# What Makes a Binder Better on L-Dopachrome Isomerase? A Guided Walk Through Its Variants

The target is L-dopachrome isomerase from Patellogastropoda, the true limpets; the stretch used here may be one domain of the protein. The enzyme belongs to the same family as the cytokine MIF. The binder is a small protein of three helices. Every structure and every effect on binding described below is computed from models, and none has been measured.

Target sequence: MVNVCAVLKTNVHEKSIQKDFLSKFSDFLVTLTGADLKNITLELYTDVTMMRAGTTAPMLNIDFVHNSPQIDQTSKYEYANKITQFICIHLHIPEDRLQQKVDDELHYINNSQTKIHRTNRTW

Starting design: SILKKLRKEAEILKEKVKGNKKLEREVKFFQILLNIVAEYKDDDDDDDDENVRRLIFLFEQLKKLIQ

A model of the two together, with the target as the first chain:
């Protein structure tokens, strides 16, 4: 069972992003990874105060976490490249201003049978 | 228009690679990206768009992969 979680943080304004971006990115990730749509979690944070290389020009950080057996130490760069092209084209971000972290340690999703993943107590 | 030419050529490549699942996926990925650009780009628009230049580059890489 393939699970994917992606967290996107960008200084691009929400109104500059097509309303169907998340659904299209989810469908793209289904095609890319073979994950069922129900096992894809996306978080998009827009209008984030961010700077890179001394400028606030459009940029994006993405943390991509998965348990896909298709993505290993060799192939992960191919998958990252496809994700980069999709995001940069869709959000109009230069490739050199997109930073991607790809992690195959998705314990929360891999341990979906955990009865209590985190206590709900706050102090 | 460049986008109409790319769409036609991508359909030709799709038929050429039929039966090769790995190459079919590569053509499918290109077509997804092309459709994203086509949604905001009029066919009569100037071809100075950075994404149109990216699509041209990606298509040339796709042709090399298929050869």
């Amino acid at each position: 069972m393939v699970n994917v979680c992606a967290v996107l943080k960008t200084n691009v304004h929400e109104k500059s992003i097509q309303k169907d971006f998340l659904s299209k990115f989810s469908d793209f990730l289904v095609t890319l990874t073979g994950a069922d749509l129900k096992n894809i979690t996306l978080e998009l944070y827009t209008d984030v105060t961010m700077m890179r290389a001394g400028t606030t020009a459009p940029m994006l950080n993405i943390d991509f976490v998965h348990n896909s057996p298709q993505i290993d130490q060799t192939s992960k760069y191919e998958y990252a490249n496809k994700i980069t092209q999709f995001i940069c084209i869709h959000l109009h971000i230069p490739e050199d201003r997109l930073q991607q972290k790809v992690d195959d340690e998705l314990h929360y999703i891999n341990n979906s049978q955990t009865k209590i993943h985190r206590t709900n107590r706050t102090w | 228009s460049i986008l109409k030419k790319l769409r036609k050529e991508a359909e030709i490549l799709k038929e050429k690679v039929k039966g090769n699942k790995k190459l079919e996926r590569e053509v499918k990925f290109f077509q997804i990206l092309l459709n994203i650009v086509a949604e905001y780009k009029d066919d009569d628009d100037d071809d100075d768009d950075e994404n149109v230049r990216r699509l041209i580059f990606l298509f040339e890489q796709l042709k090399k992969l298929i050869q």

The binding site lies mostly on two target helices. One offers Lys24, Phe28, Thr31 and Leu32; the other runs from Glu78 and Tyr79 through Lys82, Gln85 and Phe86 to Cys88, Ile89 and His90. Loop residues Gln18, Gln70, His92 and Glu95 complete it. The surface is therefore a greasy strip edged with charges. The binder meets it with helices 2 and 3. Each variant below is compared with the parent sequence, meaning the best design so far, which at first is the starting design.

## 1. Substitutions at 25, 26, 32 and 54

Is predicted binding to the target diminished in the variant with Arg25 to Glu, Glu26 to Lys and Ile32 to Leu on helix 2, plus Arg54 to Leu on helix 3?

Yes, diminished, and by a large margin, so the parent sequence stays as it was. In the parent, Arg25 hydrogen-bonds to the backbone of the target's Thr31 and Leu32, Glu26 forms a salt bridge with Lys82, and Ile32 packs against Phe28 and Phe86. Arg54 hydrogen-bonds to the backbone of Cys88 and packs on Ile89. The variant's modelled placement is too uncertain to read new contacts from. One likely problem is charge: Lys26 would meet a like charge in Lys82.

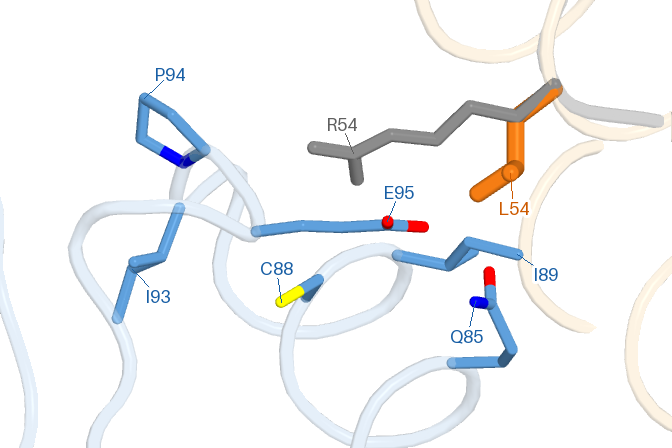
Close-up of Arg54 to Leu, old side chain gray, new one orange and target residues blue, including Cys88, Ile89 and Glu95, with the variant laid onto the parent's pose. In every panel, a dashed line is a polar contact in that particular model; only those that persist from model to model count as bonds in the text.

## 2. Substitutions at 57, 58 and 60

True or false: Phe57 to Arg, Leu58 to Ile and Glu60 to Ala, all on helix 3, would boost the binder's predicted affinity for the target.

True, predicted affinity goes up, and all three substitutions carry forward into a new parent sequence. Phe57 had no steady contact with the target, whereas Arg57 forms a salt bridge with Glu95. Residue 58 packs on Gln85 before and after, and residue 60 touches nothing steadily in either form. The new pairing of opposite charges is the visible gain, though the three changes came together and none can claim the credit alone.

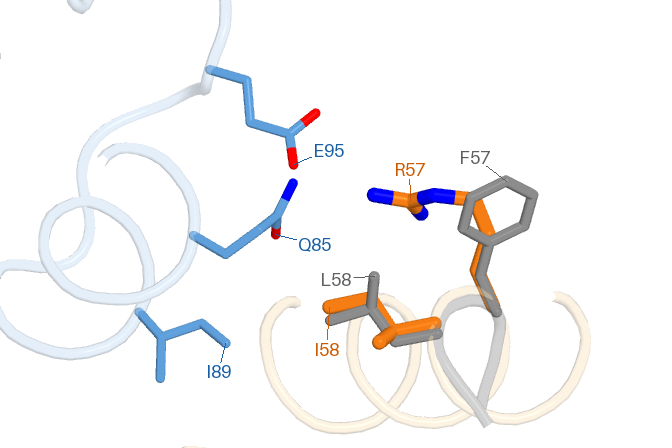
Close-up of Leu58 to Ile and Phe57 to Arg, with target residues Gln85, Ile89 and Glu95.

## 3. Substitutions at 25, 39 and 51

Suppose someone swapped in Arg25 to Lys and Glu39 to Ile on helix 2, and Asn51 to Tyr at the start of helix 3. Would that be an upgrade for predicted binding?

No, a large downgrade, and the parent sequence stands. Its Arg25 holds the backbone of Thr31 and Leu32. Its Glu39 forms a salt bridge with Lys24, despite sitting near the like-charged Asp20. Its Asn51 hydrogen-bonds to the backbone of Ile89 and to His92, and packs on Ile89. No reliable pose emerges for the variant, so what replaces these contacts is unknown. Ile39 cannot pair with a lysine's charge, which may be part of the loss.

## 4. Substitutions at 26, 29 and 39

With respect to the target, is the variant with Glu26 to Arg, Phe29 to Tyr and Glu39 to Gln, all on helix 2, predicted to bind more tightly than the parent sequence?

No; predicted binding is far weaker, and nothing carries forward. In the parent, Glu26 bridges to Lys82 while lying near the like-charged Glu78, and Glu39 bridges to Lys24. Phe29 packs on Phe28, Thr31, Leu32 and Lys82. The model cannot place the variant with confidence. Still, two negative charges that faced target lysines are gone, a plausible cost.

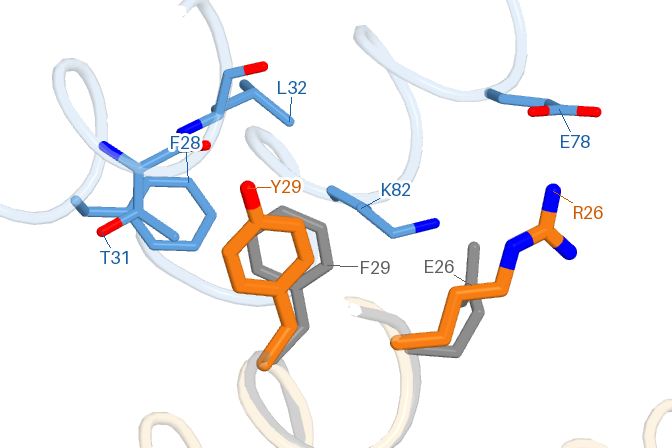
Close-up of Phe29 to Tyr and Glu26 to Arg, with the variant laid onto the parent's pose and target residues Phe28, Leu32, Glu78 and Lys82 among those drawn.

## 5. Substitutions at 40, 51 and 54

In a hypothetical where the parent sequence acquires Tyr40 to Phe at the end of helix 2, with Asn51 to Ser and Arg54 to Gln on helix 3, which direction would predicted binding move?

Downward, most likely, and a long way, so the parent sequence is kept. Phe40 still packs on His92 and adds Gln18. Ser51, however, only grazes Ile89 and His92, where Asn51 had hydrogen bonds to His92 and to the backbone of Ile89. Gln54 packs on Ile89 and hydrogen-bonds to Glu95, but gives up the bond to the backbone of Cys88. Nearby, Ile32 loses Phe86 and Ile36 loses Ile89. Serine's smaller size probably explains its lighter touch.

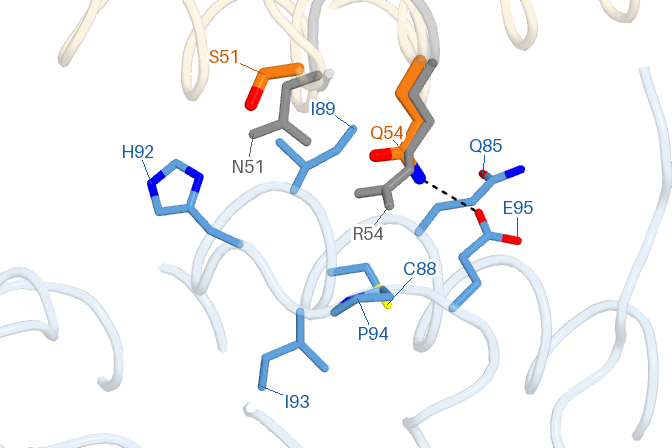
Close-up of Arg54 to Gln and Asn51 to Ser, with target residues including Gln85, Ile89, His92 and Glu95.

## 6. Substitutions at 25 and 51

How would you classify the predicted effect of Arg25 to Gly on helix 2 and Asn51 to Gln on helix 3: enhancing, neutral or detrimental?

Detrimental, clearly though not drastically; the parent sequence remains. Gln51 keeps the hydrogen bond to the backbone of Ile89 and packs on Ile89 and His92. Gly25 has no steady contact, so the bonds from Arg25 to the backbone of Thr31 and Leu32 vanish. Lys28 and Phe29 also lose their packing on Thr31, and Phe29 leaves Leu32, while Phe29 gains Gln85 and Val37 gains Ile89. Glycine has no side chain to reach with, which may account for much of the decline.

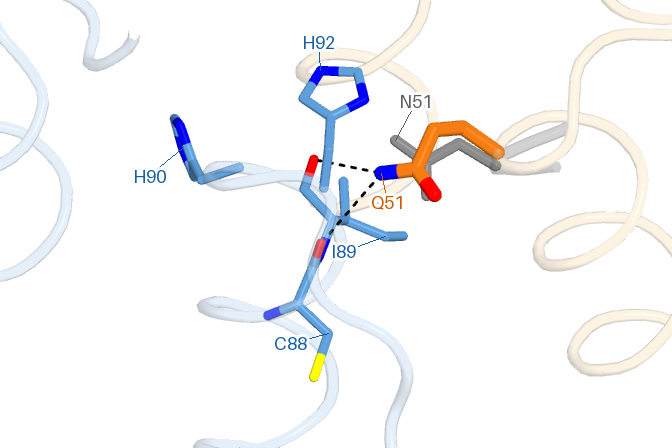
Close-up of Asn51 to Gln, with target residues Cys88, Ile89, His90 and His92.

## 7. Substitutions at 12, 26, 29 and 61

Is predicted binding to the target diminished in the variant with Ile12 to Ala on helix 1, Glu26 to Asp and Phe29 to Val on helix 2, and Gln61 to Glu on helix 3?

No; it is predicted to be enhanced, and all four substitutions join the parent sequence. Residues 12 and 61 have no steady target contact before or after. Asp26 keeps the salt bridge to Lys82 and the nearness to Glu78. Val29 packs on Phe28 and Lys82 but no longer on Thr31 or Leu32. Around them, Lys22 and Arg25 both gain salt bridges to Glu78, while Arg25 and Arg54 lose their hydrogen bonds to target backbone. The smaller valine may allow this rearrangement, but the contacts do not show which substitution matters.

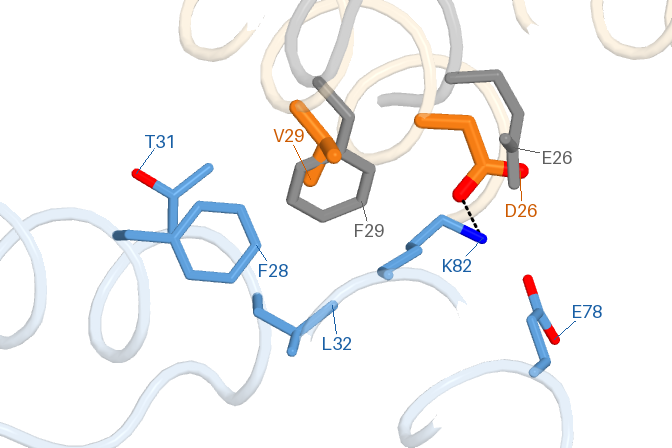
Close-up of Phe29 to Val and Glu26 to Asp, with target residues Phe28, Thr31, Leu32, Glu78 and Lys82.

## 8. Substitutions at 26, 39 and 54

True or false: Asp26 to Glu and Glu39 to Thr on helix 2, with Arg54 to Ala on helix 3, would boost the binder's predicted affinity for the target.

False; predicted affinity goes down plainly, and the parent sequence holds. Glu26 makes the same contacts as Asp26. Thr39 merely brushes Gln18 and Lys24 in place of a salt bridge to Lys24. Ala54 reaches nothing steadily, whereas Arg54 now hydrogen-bonds to Gln85, packs on Gln85 and Ile89, and bridges to Glu95. Arg25 also loses its bridge to Glu78. Alanine is too short and uncharged to do arginine's work, a likely part of the drop.

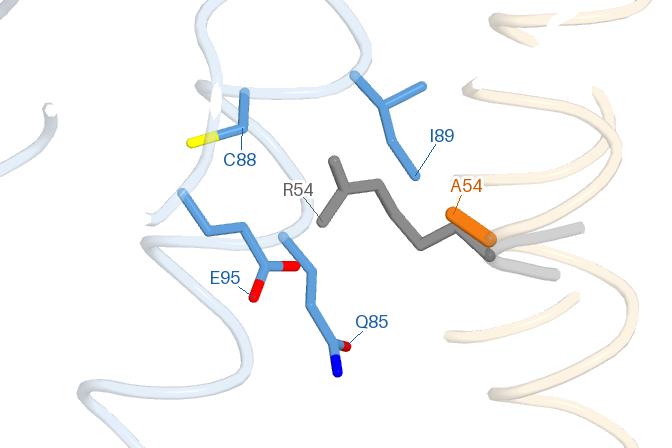
Close-up of Arg54 to Ala, with target residues Gln85, Cys88, Ile89 and Glu95.

## 9. Substitutions at 22, 32 and 51

Suppose someone swapped in Lys22 to Asn and Ile32 to Asn on helix 2, and Asn51 to Met on helix 3. Would that be an upgrade for predicted binding?

No, a steep downgrade, and the parent sequence continues unchanged. There, Lys22 bridges to Glu78, Ile32 packs on Phe28 and Thr31, and Asn51 packs on Ile89 and bonds to its backbone. The variant's position on the target is not resolved well enough to list new contacts. A polar asparagine at 32 would suit greasy Phe28 poorly, which is one reasonable suspicion.

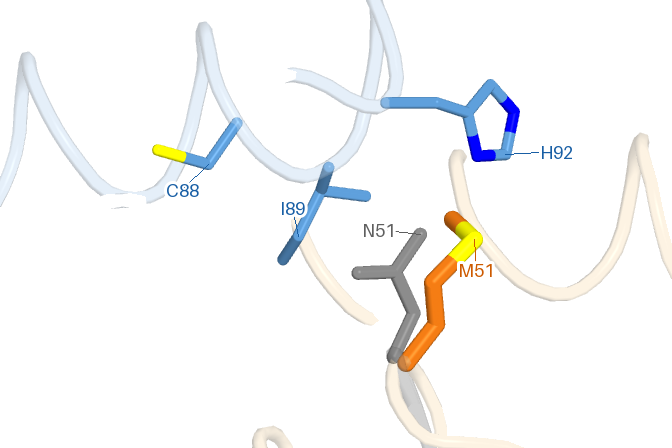
Close-up of Asn51 to Met, with the variant laid onto the parent's pose and target residues Cys88, Ile89 and His92.

## 10. Substitutions at 26, 51 and 58

With respect to the target, is the variant with Asp26 to Arg on helix 2, and Asn51 to Tyr and Ile58 to Glu on helix 3, predicted to bind more tightly than the parent sequence?

No; predicted binding is much weaker, and the parent sequence is retained. Arg26 switches partners, bridging to Glu78 instead of Lys82. Tyr51 packs on Ile89 and Glu95 without the hydrogen bond to the backbone of Ile89. Glu58 bridges to Lys82 and hydrogen-bonds to Gln85. Arg25 picks up Thr31 and Gln70 and Val29 picks up Thr31, but Lys22 and Arg25 lose their bridges to Glu78, and Arg25 its bond to Tyr79. With so many contacts replaced, the contacts alone do not explain so large a fall.

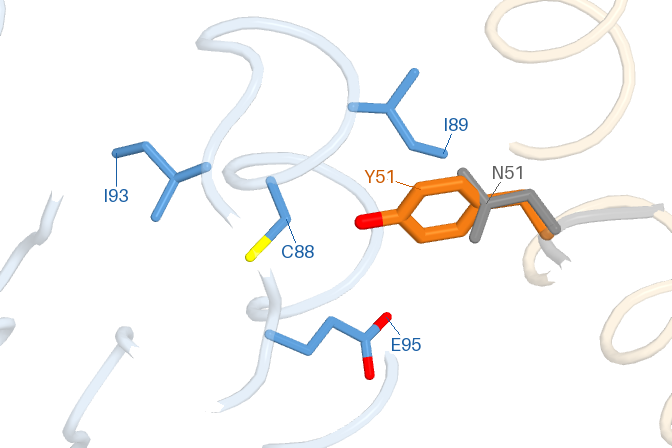
Close-up of Asn51 to Tyr, with the old binder laid onto the new pose and target residues Cys88, Ile89, Ile93 and Glu95.

## 11. Substitutions at 22, 37, 39 and 54

In a hypothetical where the parent sequence acquires Lys22 to Arg, Val37 to Lys and Glu39 to Ile on helix 2, and Arg54 to Lys on helix 3, which direction would predicted binding move?

Downward, most likely, and far, so none of the four is kept. Two of them preserve positive charge: Lys22 bridges to Glu78 in the parent, and Arg54 to Glu95. The other two change character. Val37 lies lightly against Ile89, and Glu39 bridges to Lys24. The modelling gives no dependable pose for the variant. Swapping the acid at 39 for an oily side chain removes a charge partner, which may contribute.

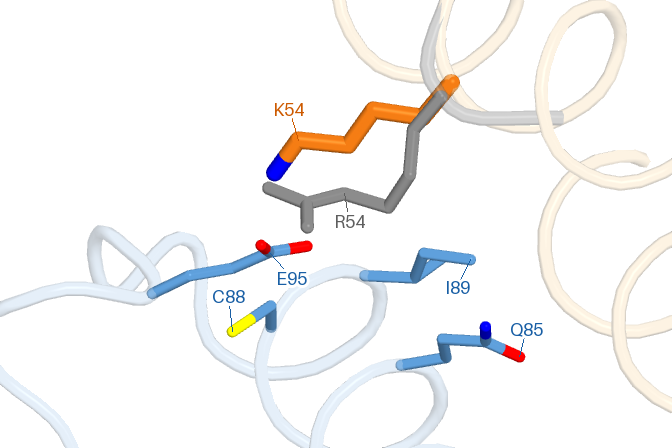
Close-up of Arg54 to Lys, with target residues Gln85, Cys88, Ile89 and Glu95.

## 12. Substitutions at 28, 39, 51 and 54

How would you classify the predicted effect of Lys28 to Phe and Glu39 to Asp on helix 2, with Asn51 to Ser and Arg54 to Lys on helix 3: enhancing, neutral or detrimental?

Detrimental, strongly so, and the parent sequence persists. Phe28 packs on the target's Thr31 just as Lys28 did. Asp39 hardly reaches Lys24, Ser51 makes no steady contact, and Lys54 keeps the bridge to Glu95 but loses its contacts with Gln85 and Ile89. The shared theme is reach: three of the new side chains are shorter or smaller than those they replace, a probable cause.

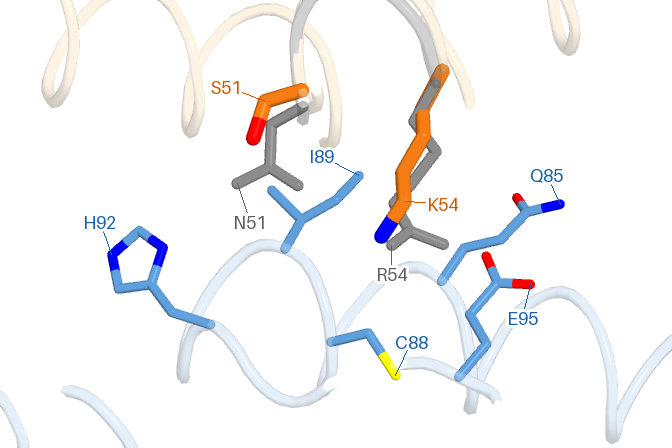
Close-up of Arg54 to Lys and Asn51 to Ser, with target residues including Gln85, Ile89, His92 and Glu95.

## 13. Substitutions at 25, 29, 32 and 54

Is predicted binding to the target diminished in the variant with Arg25 to Ala, Val29 to Phe and Ile32 to Val on helix 2, and Arg54 to Lys on helix 3?

Yes, greatly diminished, and the parent sequence stays. Its Arg25 packs on Leu32 and Tyr79, hydrogen-bonds to Tyr79 and bridges to Glu78, despite the like charge of nearby Lys82; Ala25 does none of this. Phe29 packs on Phe28 and Lys82, as valine did. Val32 moves from Phe28 and Thr31 to Phe86, and Lys54 makes only faint contacts. Elsewhere, Lys28 loses Thr31 and Leu33 loses Phe86. Losing arginine's charge and length at 25 is a likely factor.

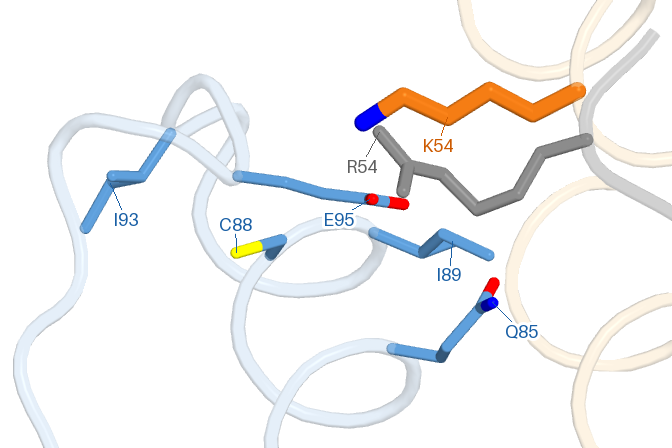
Close-up of Arg54 to Lys, with target residues including Gln85, Cys88, Ile89 and Glu95.

## 14. Substitutions at 25 and 36

True or false: Arg25 to Gln and Ile36 to Ala, both on helix 2, would boost the binder's predicted affinity for the target.

False; predicted affinity stays about level, and the parent sequence is not replaced. Gln25 gives up the bridge to Glu78 but hydrogen-bonds to Lys82 and to the backbone of Thr31 and Leu32, still packing on Leu32. Ala36 keeps only His90, where Ile36 also packed on Phe86 and Ile89. Meanwhile Val37 settles on Ile89 and Arg54 on Cys88. Glutamine is polar and fairly long, so it can plausibly replace some of arginine's bonds.

## 15. Substitutions at 26, 40, 51 and 55

Suppose someone swapped in Asp26 to Asn and Tyr40 to His on helix 2, and Asn51 to Asp and Leu55 to Asn on helix 3. Would that be an upgrade for predicted binding?

No, a severe downgrade; the parent sequence is unchanged. Its Asp26 bridges to Lys82, Tyr40 packs on His92, Asn51 holds Ile89 and its backbone, and Leu55 lies lightly against Ile89. The variant has no pose firm enough to interpret. Asn26 lacks the charge that pairs with Lys82, a probable handicap.

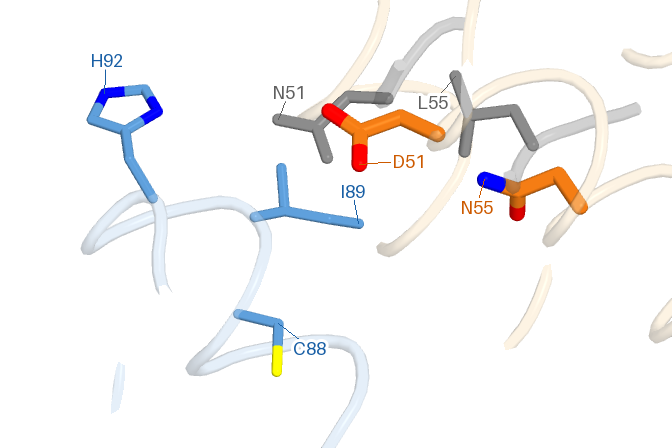
Close-up of Asn51 to Asp and Leu55 to Asn, with target residues Cys88, Ile89 and His92.

## 16. Substitutions at 22, 33, 54 and 55

With respect to the target, is the variant with Lys22 to Ala and Leu33 to Tyr on helix 2, and Arg54 to Ala and Leu55 to Pro on helix 3, predicted to bind more tightly than the parent sequence?

No; predicted binding is far weaker, and the parent sequence goes on. Leu33 sits at the center of its interface, packing on Gln85, Phe86 and Ile89, while Lys22 and Arg54 bridge to Glu78 and Glu95. The variant's contacts cannot be read, as its pose is unreliable. Proline fits badly inside a helix, so Pro55 may disturb helix 3 itself.

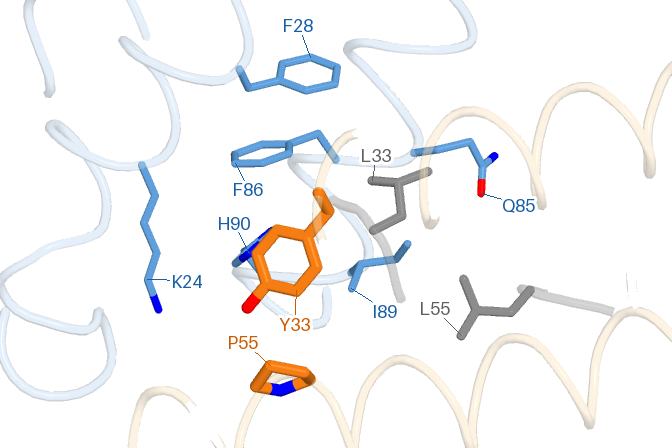
Close-up of Leu33 to Tyr and Leu55 to Pro, with target residues including Phe28, Gln85, Phe86 and Ile89.

## 17. Substitutions at 54 and 58

In a hypothetical where the parent sequence acquires Arg54 to His and Ile58 to Leu, both on helix 3, which direction would predicted binding move?

Downward, most likely, by a plain but not extreme step, so the parent sequence remains. His54 packs on Ile89 and hydrogen-bonds to Glu95, but loses Gln85 and the full salt bridge. Leu58 packs on Gln85 exactly as Ile58 did. Histidine's shorter reach and weaker positive charge offer a likely reason, though the two changes are not separated.

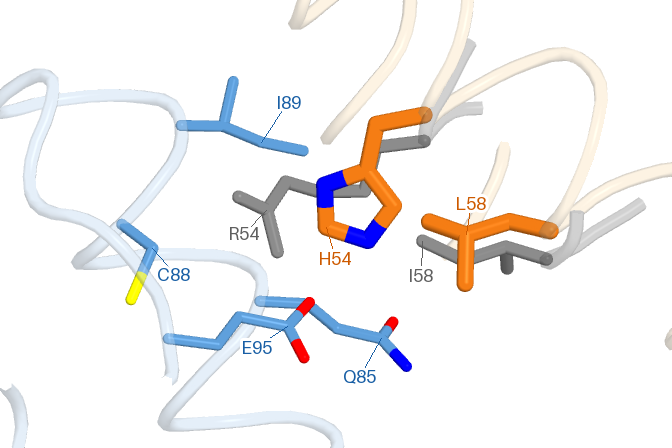
Close-up of Arg54 to His and Ile58 to Leu, with target residues Gln85, Cys88, Ile89 and Glu95.

## 18. Substitutions at 22, 26, 39 and 54

How would you classify the predicted effect of Lys22 to Leu, Asp26 to His and Glu39 to Gly on helix 2, with Arg54 to Ser on helix 3: enhancing, neutral or detrimental?

Detrimental, by a large margin, and the parent sequence stands. Leu22 packs on Gln70 instead of bridging to Glu78. His26 hydrogen-bonds to Tyr79 and Lys82 and packs on Tyr79, Gly39 touches nothing steadily, and Ser54 keeps just a hydrogen bond to Glu95. Arg25 shifts toward Thr33, Gly34 and the backbone of Leu32, leaving Glu78 and Tyr79. Four charged side chains are replaced at once, and the lost salt bridges probably weigh heavily.

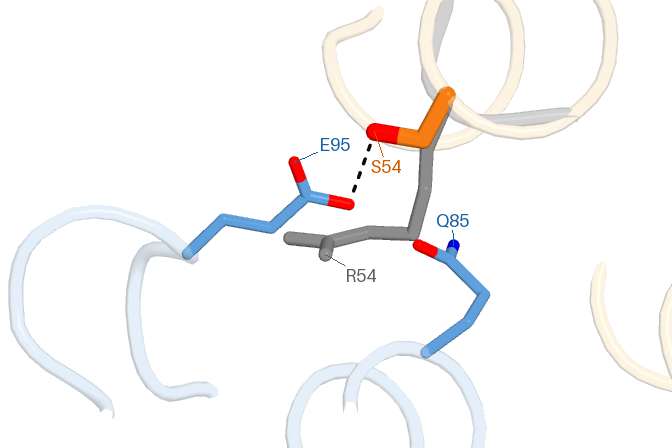
Close-up of Arg54 to Ser, with the old binder laid onto the new pose and target residues Gln85 and Glu95.

## 19. Substitutions at 17 and 36

Is predicted binding to the target diminished in the variant with Val17 to Ala on helix 1 and Ile36 to Ala on helix 2?

No; it is predicted to be enhanced, and both substitutions enter the parent sequence. Residue 17 has no steady target contact in either form. Ala36 retains His90 but drops Phe86 and Ile89, while Val37 takes up packing on Ile89 and Arg54 on Cys88. Asn51 loses its hydrogen bond to the backbone of Ile89. The smaller alanine may let its neighbors sit closer, but the contacts do not fully explain the gain, nor say how much belongs to position 17.

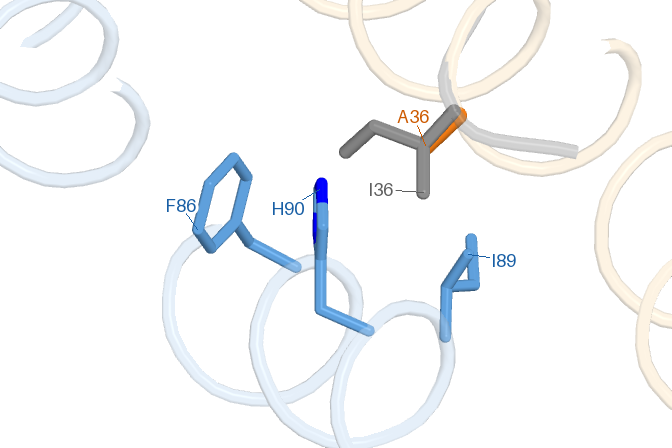
Close-up of Ile36 to Ala, with target residues Phe86, Ile89 and His90.

## The best design

The last variant is the overall best, and it is predicted to bind far better than the starting design.

Final design: SILKKLRKEAEALKEKAKGNKKLERDVKVFQILLNAVAEYKDDDDDDDDENVRRLIRIFAELKKLIQ

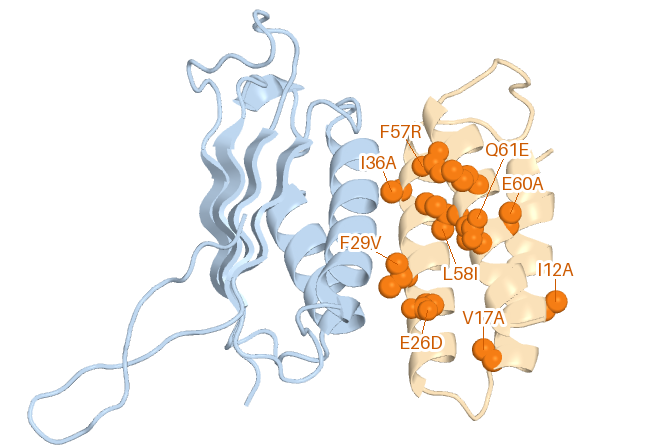
The whole final complex, target pale blue and binder pale orange, with the side chains that differ from the start shown as orange spheres.

## What does this target want from a binder?

The predictions favor a greasy core on helix 2 with charges matched around it. Leu33 packs on Gln85, Phe86 and Ile89, and Ile32 on Phe28, Thr31 and Phe86; every variant altering either one fares worse, always alongside other changes. Smaller side chains at 29 and 36 appear in the improved designs, so more bulk is not automatically better.

Around that core, charge should answer charge. Lys22 and Arg25 face Glu78, Asp26 faces Lys82, and Glu39 faces Lys24. An acid seems to suit 26, since arginine, lysine, asparagine and histidine all appear only in weaker variants. No replacement for Glu39 succeeds, even aspartate. Position 25 is more forgiving: glutamine holds level in one pairing, while glycine, alanine, lysine and glutamate accompany losses.

On helix 3, Arg54 is the most thoroughly tested position. It wants length and positive charge together, to reach Gln85, Ile89 and Glu95; even lysine appears only in weaker variants. Arg57 adds a second partner for Glu95. Asn51 also resists replacement, yet the best design lacks its hydrogen bond to the backbone of Ile89, so that bond cannot be the whole story.

What the predictions advise against is short or uncharged side chains at 39 and 54, a positive charge at 26, and polar groups against the greasy strip. Because nearly every variant combines several substitutions, these remain leanings rather than rules.